# Editing a nanobody against SdhE

The target is the FAD assembly factor SdhE from Alphaproteobacteria.

Target sequence: MTVIPDSPDVVLRPKQKAVLFRAMRRTMSEVERIMQRFIAQELVHMDDVACDRFSELLNQSDADLWDWLTGIKTPPVSVNREDLHRLERYRRE

Starting nanobody (both chains are numbered sequentially): QVQLVESGGGLVQAGGSLRLSCAASGFTVSTYDIYWYRQAPGKEREWVAAILSDGDGTEYADSVKGRFTISRDNAKNTVYLQMNSLKPEDTAVYYCYVFTTRPYWGQGTQVTVSA

Predicted complex (target, then binder):
């Protein structure tokens, strides 16, 4: 069994860093918890196209994101529904 | 191995100051965004401040703007949180955080602000 140590040479790409920055600065606790779970599982596997889509999604306010994730409001057509669904998976405990 | 160790917490009266340290090992603090979070008993962690890898960019939660300053000493591989004008609502365990290939949290340092 090969142990792969965590290394300081592994650096997120600029578009991954942009997603991280937007995800980590949430002020609504419920949204922050979703973002922390999402980042932990998804970030290192995201390509630049996905990063661009998620950066735009994460530009939305916490209130809007929460309303869409909980179904209180229908998201606008401009919001990628599959991306929103990926986030919604991390809402449930 | 990535490790973050917070220190500098303690008991202080309202209006006082504390300086927290986050000593890093296993990575270079200048190449990663570093975040401070805090968690009061019975509450979820909340973001407090960030220092970005790309220069001197810093960001703060509205509740601490003007009172807290995040900084970095690359020679010591350490991030600091200077906390001034402390209030009882600042009472919490303070954590530093980095994401390299996965999230890493420090153990936390307790800050208690008495009225």
């Amino acid at each position: 069994m090969t142990v792969i140590p965590d290394s300081p040479d592994v650096v997120l790409r600029p578009k991954q860093k942009a997603v991280l920055f937007r995800a980590m600065r949430r002020t609504m606790s419920e949204v922050e918890r979703i973002m922390q779970r999402f980042i932990a599982q998804e970030l290192v596997h995201m390509d630049d196209v996905a990063c661009d889509r998620f950066s735009e999604l994460l530009n939305q306010s916490d209130a809007d994101l929460w309303d869409w994730l909980t179904g209180i409001k229908t998201p606008p057509v401009s919001v990628n529904r599959e991306d929103l669904h990926r986030l919604e998976r991390y809402r449930r405990e | 191995q990535v490790q973050l160790v917070e220190s500098g917490g303690g008991l202080v009266q309202a209006g006082g100051s504390l300086r927290l340290s986050c000593a890093a090992s296993g990575f270079t603090v200048s190449t990663y965004d570093i975040y401070w979070y805090r968690q009061a008993p019975g509450k979820e962690r909340e973001w407090v401040a960030a220092i970005l890898s790309d220069g001197d960019g810093t960001e703060y939660a509205d509740s601490v703007k003007g009172r807290f300053t995040i900084s970095r000493d690359n020679a010591k591989n350490t991030v600091y949180l200077q906390m001034n004008s402390l209030k009882p609502e600042d009472t919490a365990v303070y954590y530093c955080y980095v994401f390299t290939t996965r999230p890493y949290w420090g153990q936390g340092t307790q800050v208690t602000v008495s009225a």

All structures and binding effects here are computed predictions, which only experiments could confirm.

## CDR3 and CDR1

The first variant makes the edit T101→R in the binder's CDR3, where threonine rests against the target's loop residue V10. In our computational screen, the edit is predicted to leave binding about the same. Arginine keeps V10 and also reaches the target's S7, while the binder's Y32 loses its hydrogen bond to the V10 backbone. Gain and loss may cancel, and the starting design remains the incumbent, the best design so far.

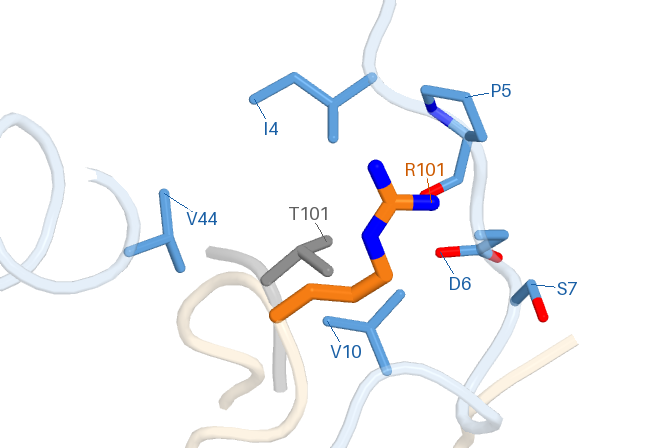
T101→R near target S7 and V10, with the old side chain gray, the new one orange and target residues blue. Here and below, any dashes link polar atoms that lie close in one sampled model; the text follows the consensus of the predictions, so the two can differ.

Next come G26→Y in CDR1, with Y97→R and F99→L in CDR3. G26 only grazes the target's P8, Y97 lies against its M24, and F99 nestles among its L12, L20, I39, L43 and V44. Predicted binding under these edits is impaired, and they are dropped. The variant has no reliable modelled placement. Replacing two aromatic rings on a greasy surface is a plausible cause, but the effects cannot be separated.

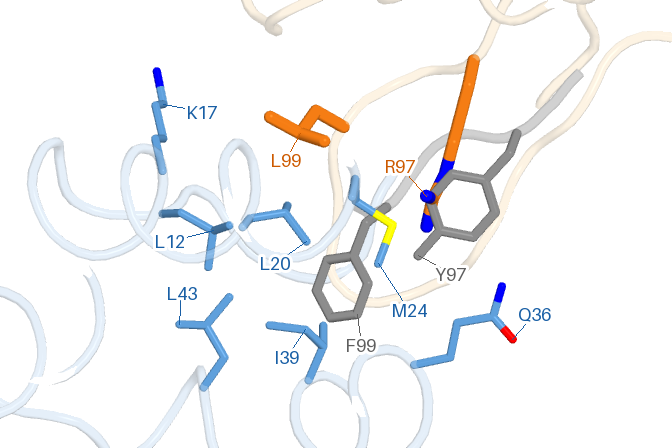
F99→L and Y97→R, with target residues including L20, M24, I39 and L43.

Another variant combines G26→Q, Y32→H and T101→N. Before the edits, G26 skims the target's P8, Y32 hydrogen-bonds to the backbone of P8 and V10, and T101 leans on V10. Together, the changes increase the binder's predicted affinity, and all three enter the new incumbent. Q26 has no lasting contact, H32 brushes the target's V11, and N101 lightly meets V10 and V44. Such faint contacts do not explain the gain, and no single edit can take the credit.

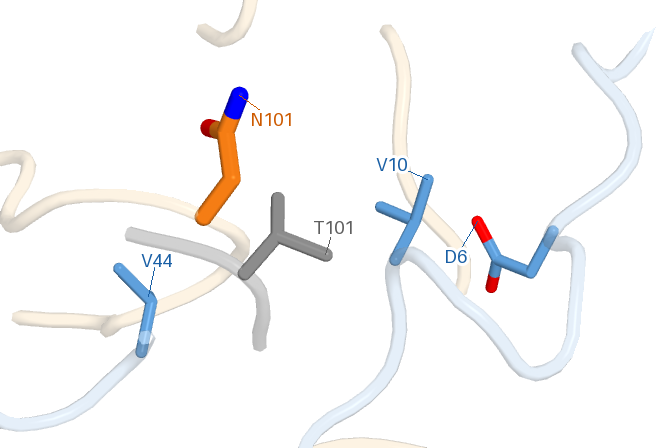
T101→N beside target D6, V10 and V44.

## The hydrophobic patch and its neighbors

Now F99→L is tried alone, replacing the ring that touches the target's L12, L20, I39, L43 and V44. With this edit applied, binding is expected to go down, so F99 stays. Leucine keeps most of those partners but loses I39, and a salt bridge gained between binder E59 and target R25 does not make up for it. Leucine is hydrophobic too, so the likely problem is that it covers the patch less fully than phenylalanine.

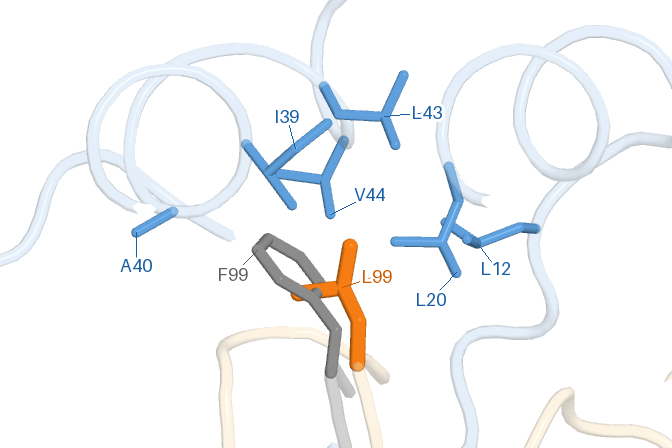
F99→L among target L12, L20, I39, A40, L43 and V44.

The following variant carries Q26→M, L52→V and F99→G. Q26 has no regular partner, L52 in CDR2 sits against the target's F21, and F99 occupies the hydrophobic patch. Once these edits are introduced, the nanobody is predicted to be a much weaker binder, and they are discarded. The modelled complex is too uncertain to read. Glycine removes the side chain at 99 entirely, which makes it the leading suspect, although the shorter valine could contribute.

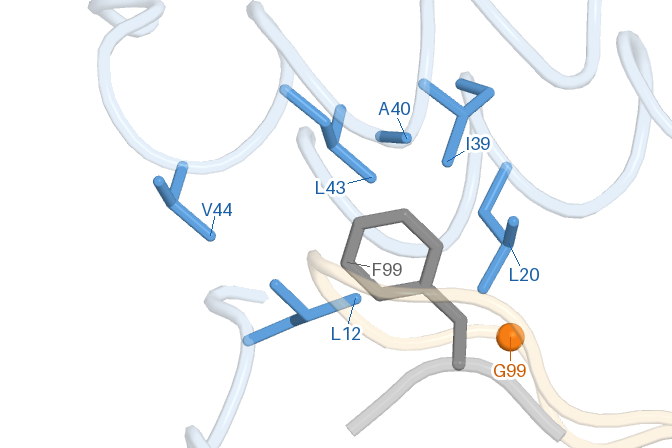
F99→G with target L12, L20, I39, A40, L43 and V44.

Y97→E puts an acid in place of the binder's ring on target M24. The edit is predicted to weaken binding greatly, and the incumbent stands. No dependable docked structure emerges. Glutamate probably gives up the packing against methionine while bringing a charge into nonpolar surroundings, where shedding its water is costly.

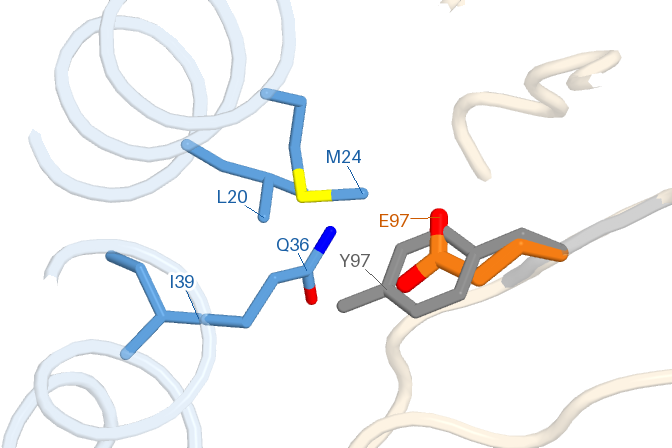
Y97→E laid onto the earlier design's pose, near target L20, M24, Q36 and I39.

F99→W enlarges the ring that meets the target's L12, L20, I39, L43 and V44. Modelled binding under this edit is severely impaired, and it is not kept. The variant's position on the target is uncertain, but a reasonable inference is that tryptophan's double ring is too bulky for the space.

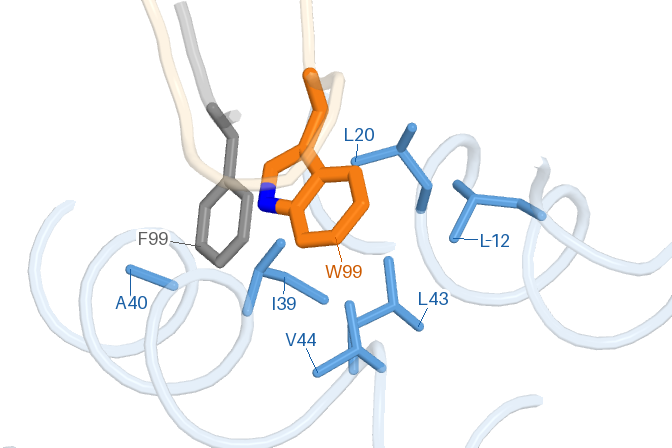
F99→W amid target L12, L20, I39, A40, L43 and V44.

F99→S offers the same target residues a small, polar side chain. Within the binder, this change sharply decreases predicted affinity, so phenylalanine is retained. Again there is no trustworthy arrangement to inspect. Serine would leave the patch mostly uncovered. Taken with leucine and tryptophan, this suggests that the site selects for size and shape as well as hydrophobicity.

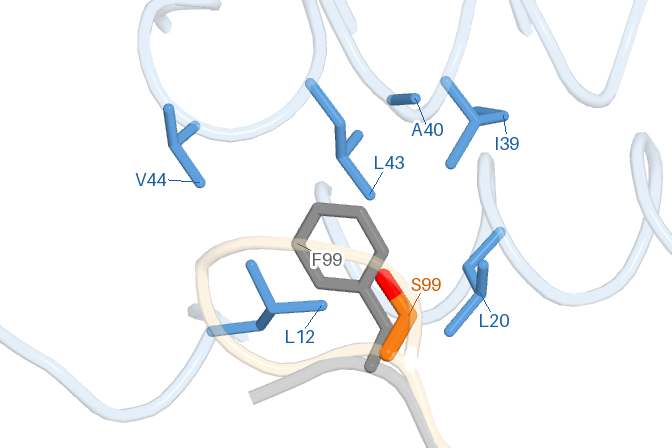
F99→S laid onto the earlier design's pose, with target L12, L20, I39, L43 and V44.

## The CDR1 rim and the surface around F21 and M24

T28→E alters a CDR1 residue that has no consistent contact with the target. With the edit applied, binding is expected to stay roughly flat, and the incumbent is unchanged. Glutamate finds no steady partner either. The side chain probably remains in water, where a charge costs little and earns little.

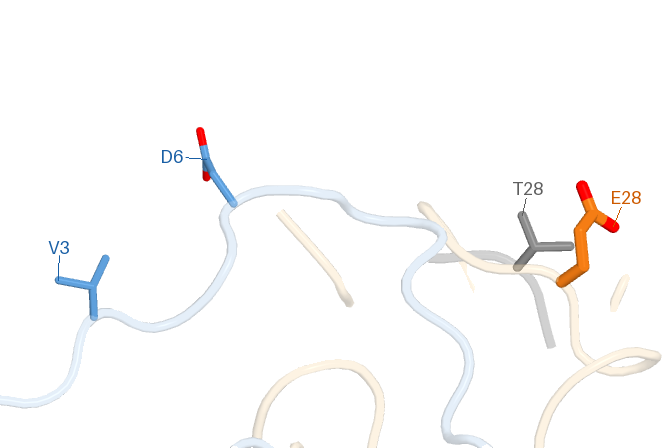
T28→E with target V3 and D6.

L52→W replaces the CDR2 leucine that lies against the target's F21. Once it is introduced, the nanobody becomes a weaker binder in the prediction, so L52 stays. The variant cannot be placed with confidence. Two aromatic side chains can stack well, but only with room and the right angle, which tryptophan may lack here.

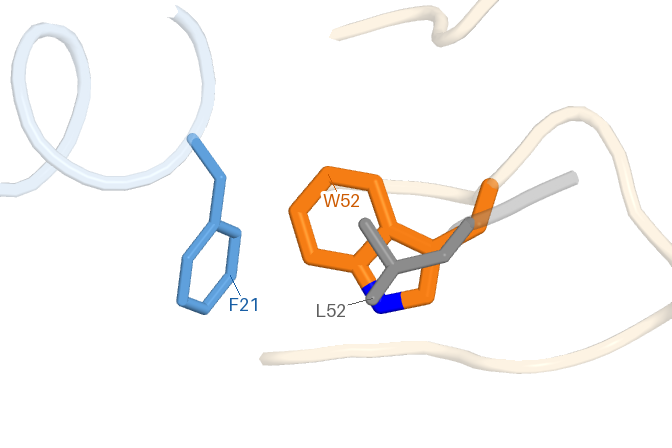
L52→W next to target F21.

Y97→F removes just the hydroxyl from the binder's ring on target M24. In our screen, this edit is predicted to strengthen binding, and the variant becomes the incumbent. F97 still rests on M24, so the difference seems to lie in the hydroxyl. A polar group buried without a good hydrogen-bond partner carries a penalty, an explanation that also fits the poor result with glutamate.

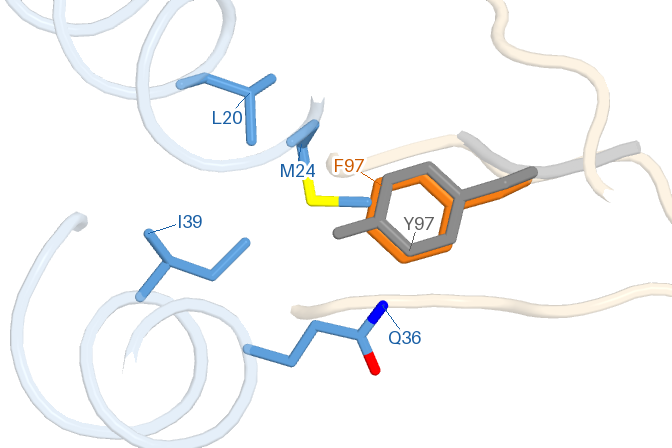
Y97→F near target L20, M24, Q36 and I39.

F27→P, Y35→N and S53→T arrive together. In the incumbent, F27 touches the target's D9, Y35 covers L20 and M24 while hydrogen-bonding to the F21 backbone, and S53 hydrogen-bonds to K17. Predicted binding under this set is heavily impaired, and none of it is carried forward. The model offers no convincing complex. Asparagine is probably too short to do the tyrosine's work, and proline could distort CDR1, but neither is tested alone.

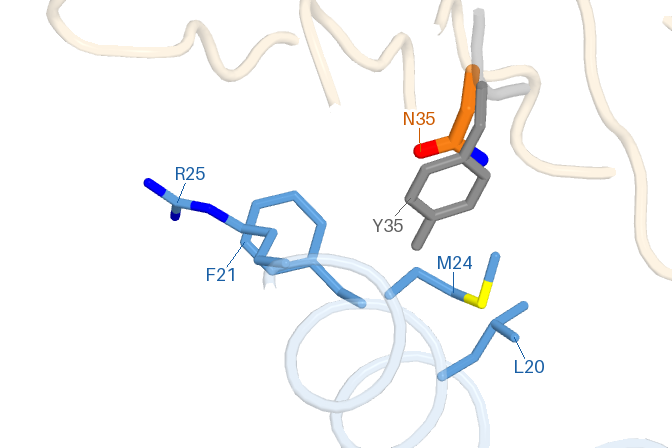
Y35→N with target L20, F21, M24 and R25.

## The target's N-terminal loop and K17

The next variant has S53→N, F97→Y and T100→E. S53 hydrogen-bonds to the target's K17, F97 meets M24, and T100 in CDR3 hydrogen-bonds to the P8 backbone. These changes greatly decrease the binder's computed affinity, and the incumbent holds.

N53 keeps the bond to K17, and Y97 keeps M24. E100 lies against the target's V10 and bonds to its backbone, but also brings a negative charge close to the target's D9. The binder's V2, meanwhile, loses contact with P8. Repulsion between the acids is a likely cost, on top of restoring the hydroxyl already disfavored at 97, though their shares are unknown.

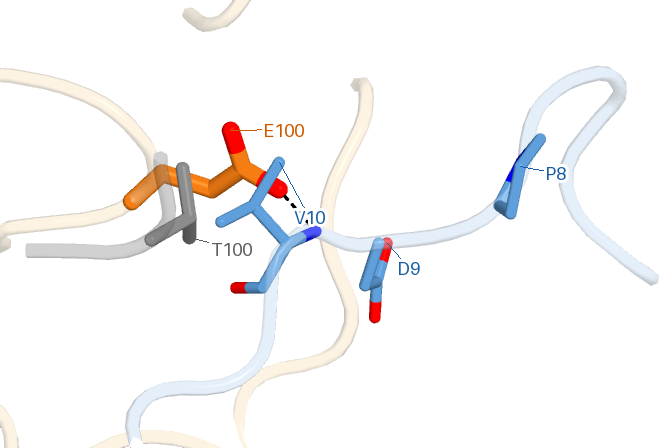
T100→E beside target P8, D9 and V10.

T31→N changes a CDR1 residue whose backbone hydrogen-bonds to the target's K17. With this edit applied, binding is expected to go up, and the variant takes over as incumbent. N31 preserves the backbone bond and adds packing against the target's V11. Its neighbor H32 also settles onto V11, while giving up a hydrogen bond to the V10 backbone. A closer fit of CDR1 around V11 seems to outweigh that loss.

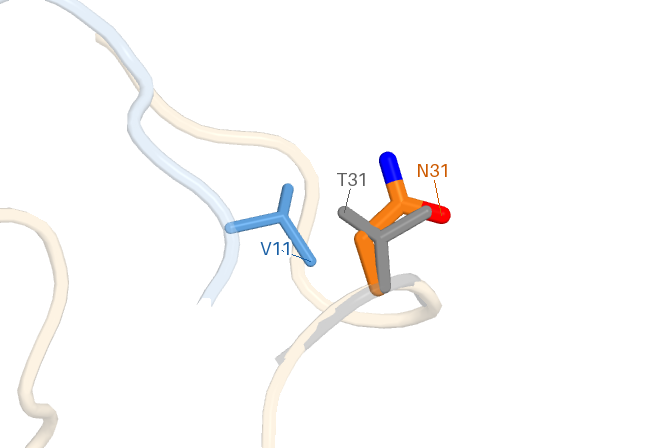
T31→N next to target V11.

Q26→M, F27→M and S53→T are tried as a group. Q26 now grazes the target's S7 and D9, F27 rests on D9, and S53 bonds to K17. Once the edits are introduced, the nanobody is predicted to be neither appreciably tighter nor weaker, and the incumbent stays.

M26 skims the target's P8 and D9, M27 keeps D9, and T53 keeps K17. The binder's N101 also gains a backbone-to-backbone hydrogen bond with P8. The existing roles are largely preserved, which suggests that S53→T was not the main problem in its earlier combination.

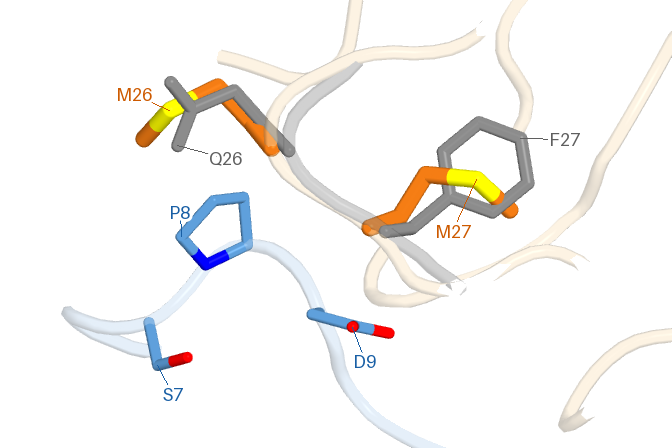
Q26→M and F27→M with target S7, P8 and D9.

N101→V swaps the binder's polar amide on target V10 for a branched hydrophobic group. The edit is predicted to weaken binding, so N101 remains. Valine still lies against V10, and the contacts do not account for the decline. A nonpolar neighbor is evidently no guarantee that a greasier side chain will help.

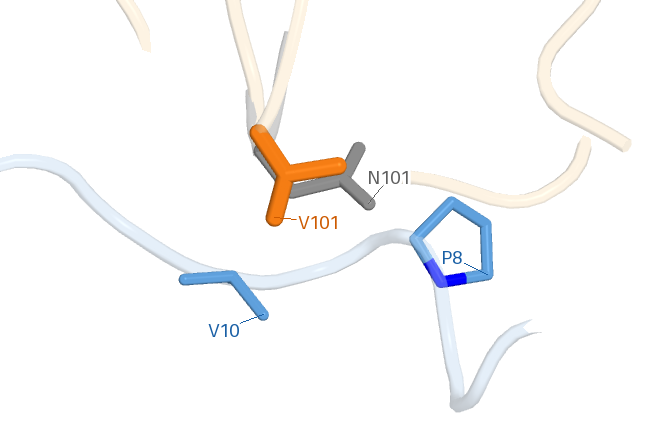
N101→V near target P8 and V10.

## The whole interface

The best design overall carries G26→Q, T31→N, Y32→H, Y97→F and T101→N. It is predicted to bind far better than the starting nanobody, with moderate confidence in the modelled interface.

Final sequence: QVQLVESGGGLVQAGGSLRLSCAASQFTVSNHDIYWYRQAPGKEREWVAAILSDGDGTEYADSVKGRFTISRDNAKNTVYLQMNSLKPEDTAVYYCFVFTNRPYWGQGTQVTVSA

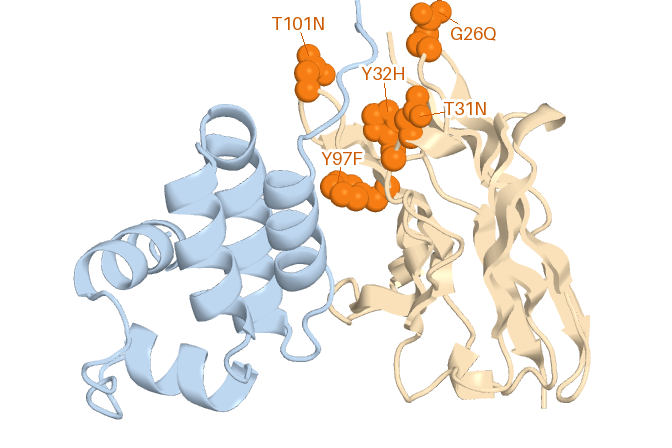
The final complex, with the target pale blue, the binder pale orange and side chains that differ from the start as orange spheres.

Against SdhE, the predictions favor well-fitted rings on the hydrophobic, mostly helical surface. Binder position 99 prefers phenylalanine against target L12, L20, I39 and L43, with both smaller and larger replacements faring worse. Position 97 prefers phenylalanine on M24, without a hydroxyl or an acid. Leucine at 52 suits target F21 better than tryptophan, and Y35 looks worth keeping, although it was changed only alongside other edits.

Around that core, the predictions favor asparagine at binder position 31, joining H32 against target V11, and asparagine over valine at 101. The final model also has a hydrogen bond from binder S53 to target K17, and salt bridges from binder E44 and E59 to target R33 and R25, though their value was never isolated. Positions 26 to 28 appear more forgiving, with proline at 27 a possible exception. The things to avoid are gaps or excess bulk in the hydrophobic patch, polar groups at 97 and, more tentatively, an acid at 100 beside the target's D9.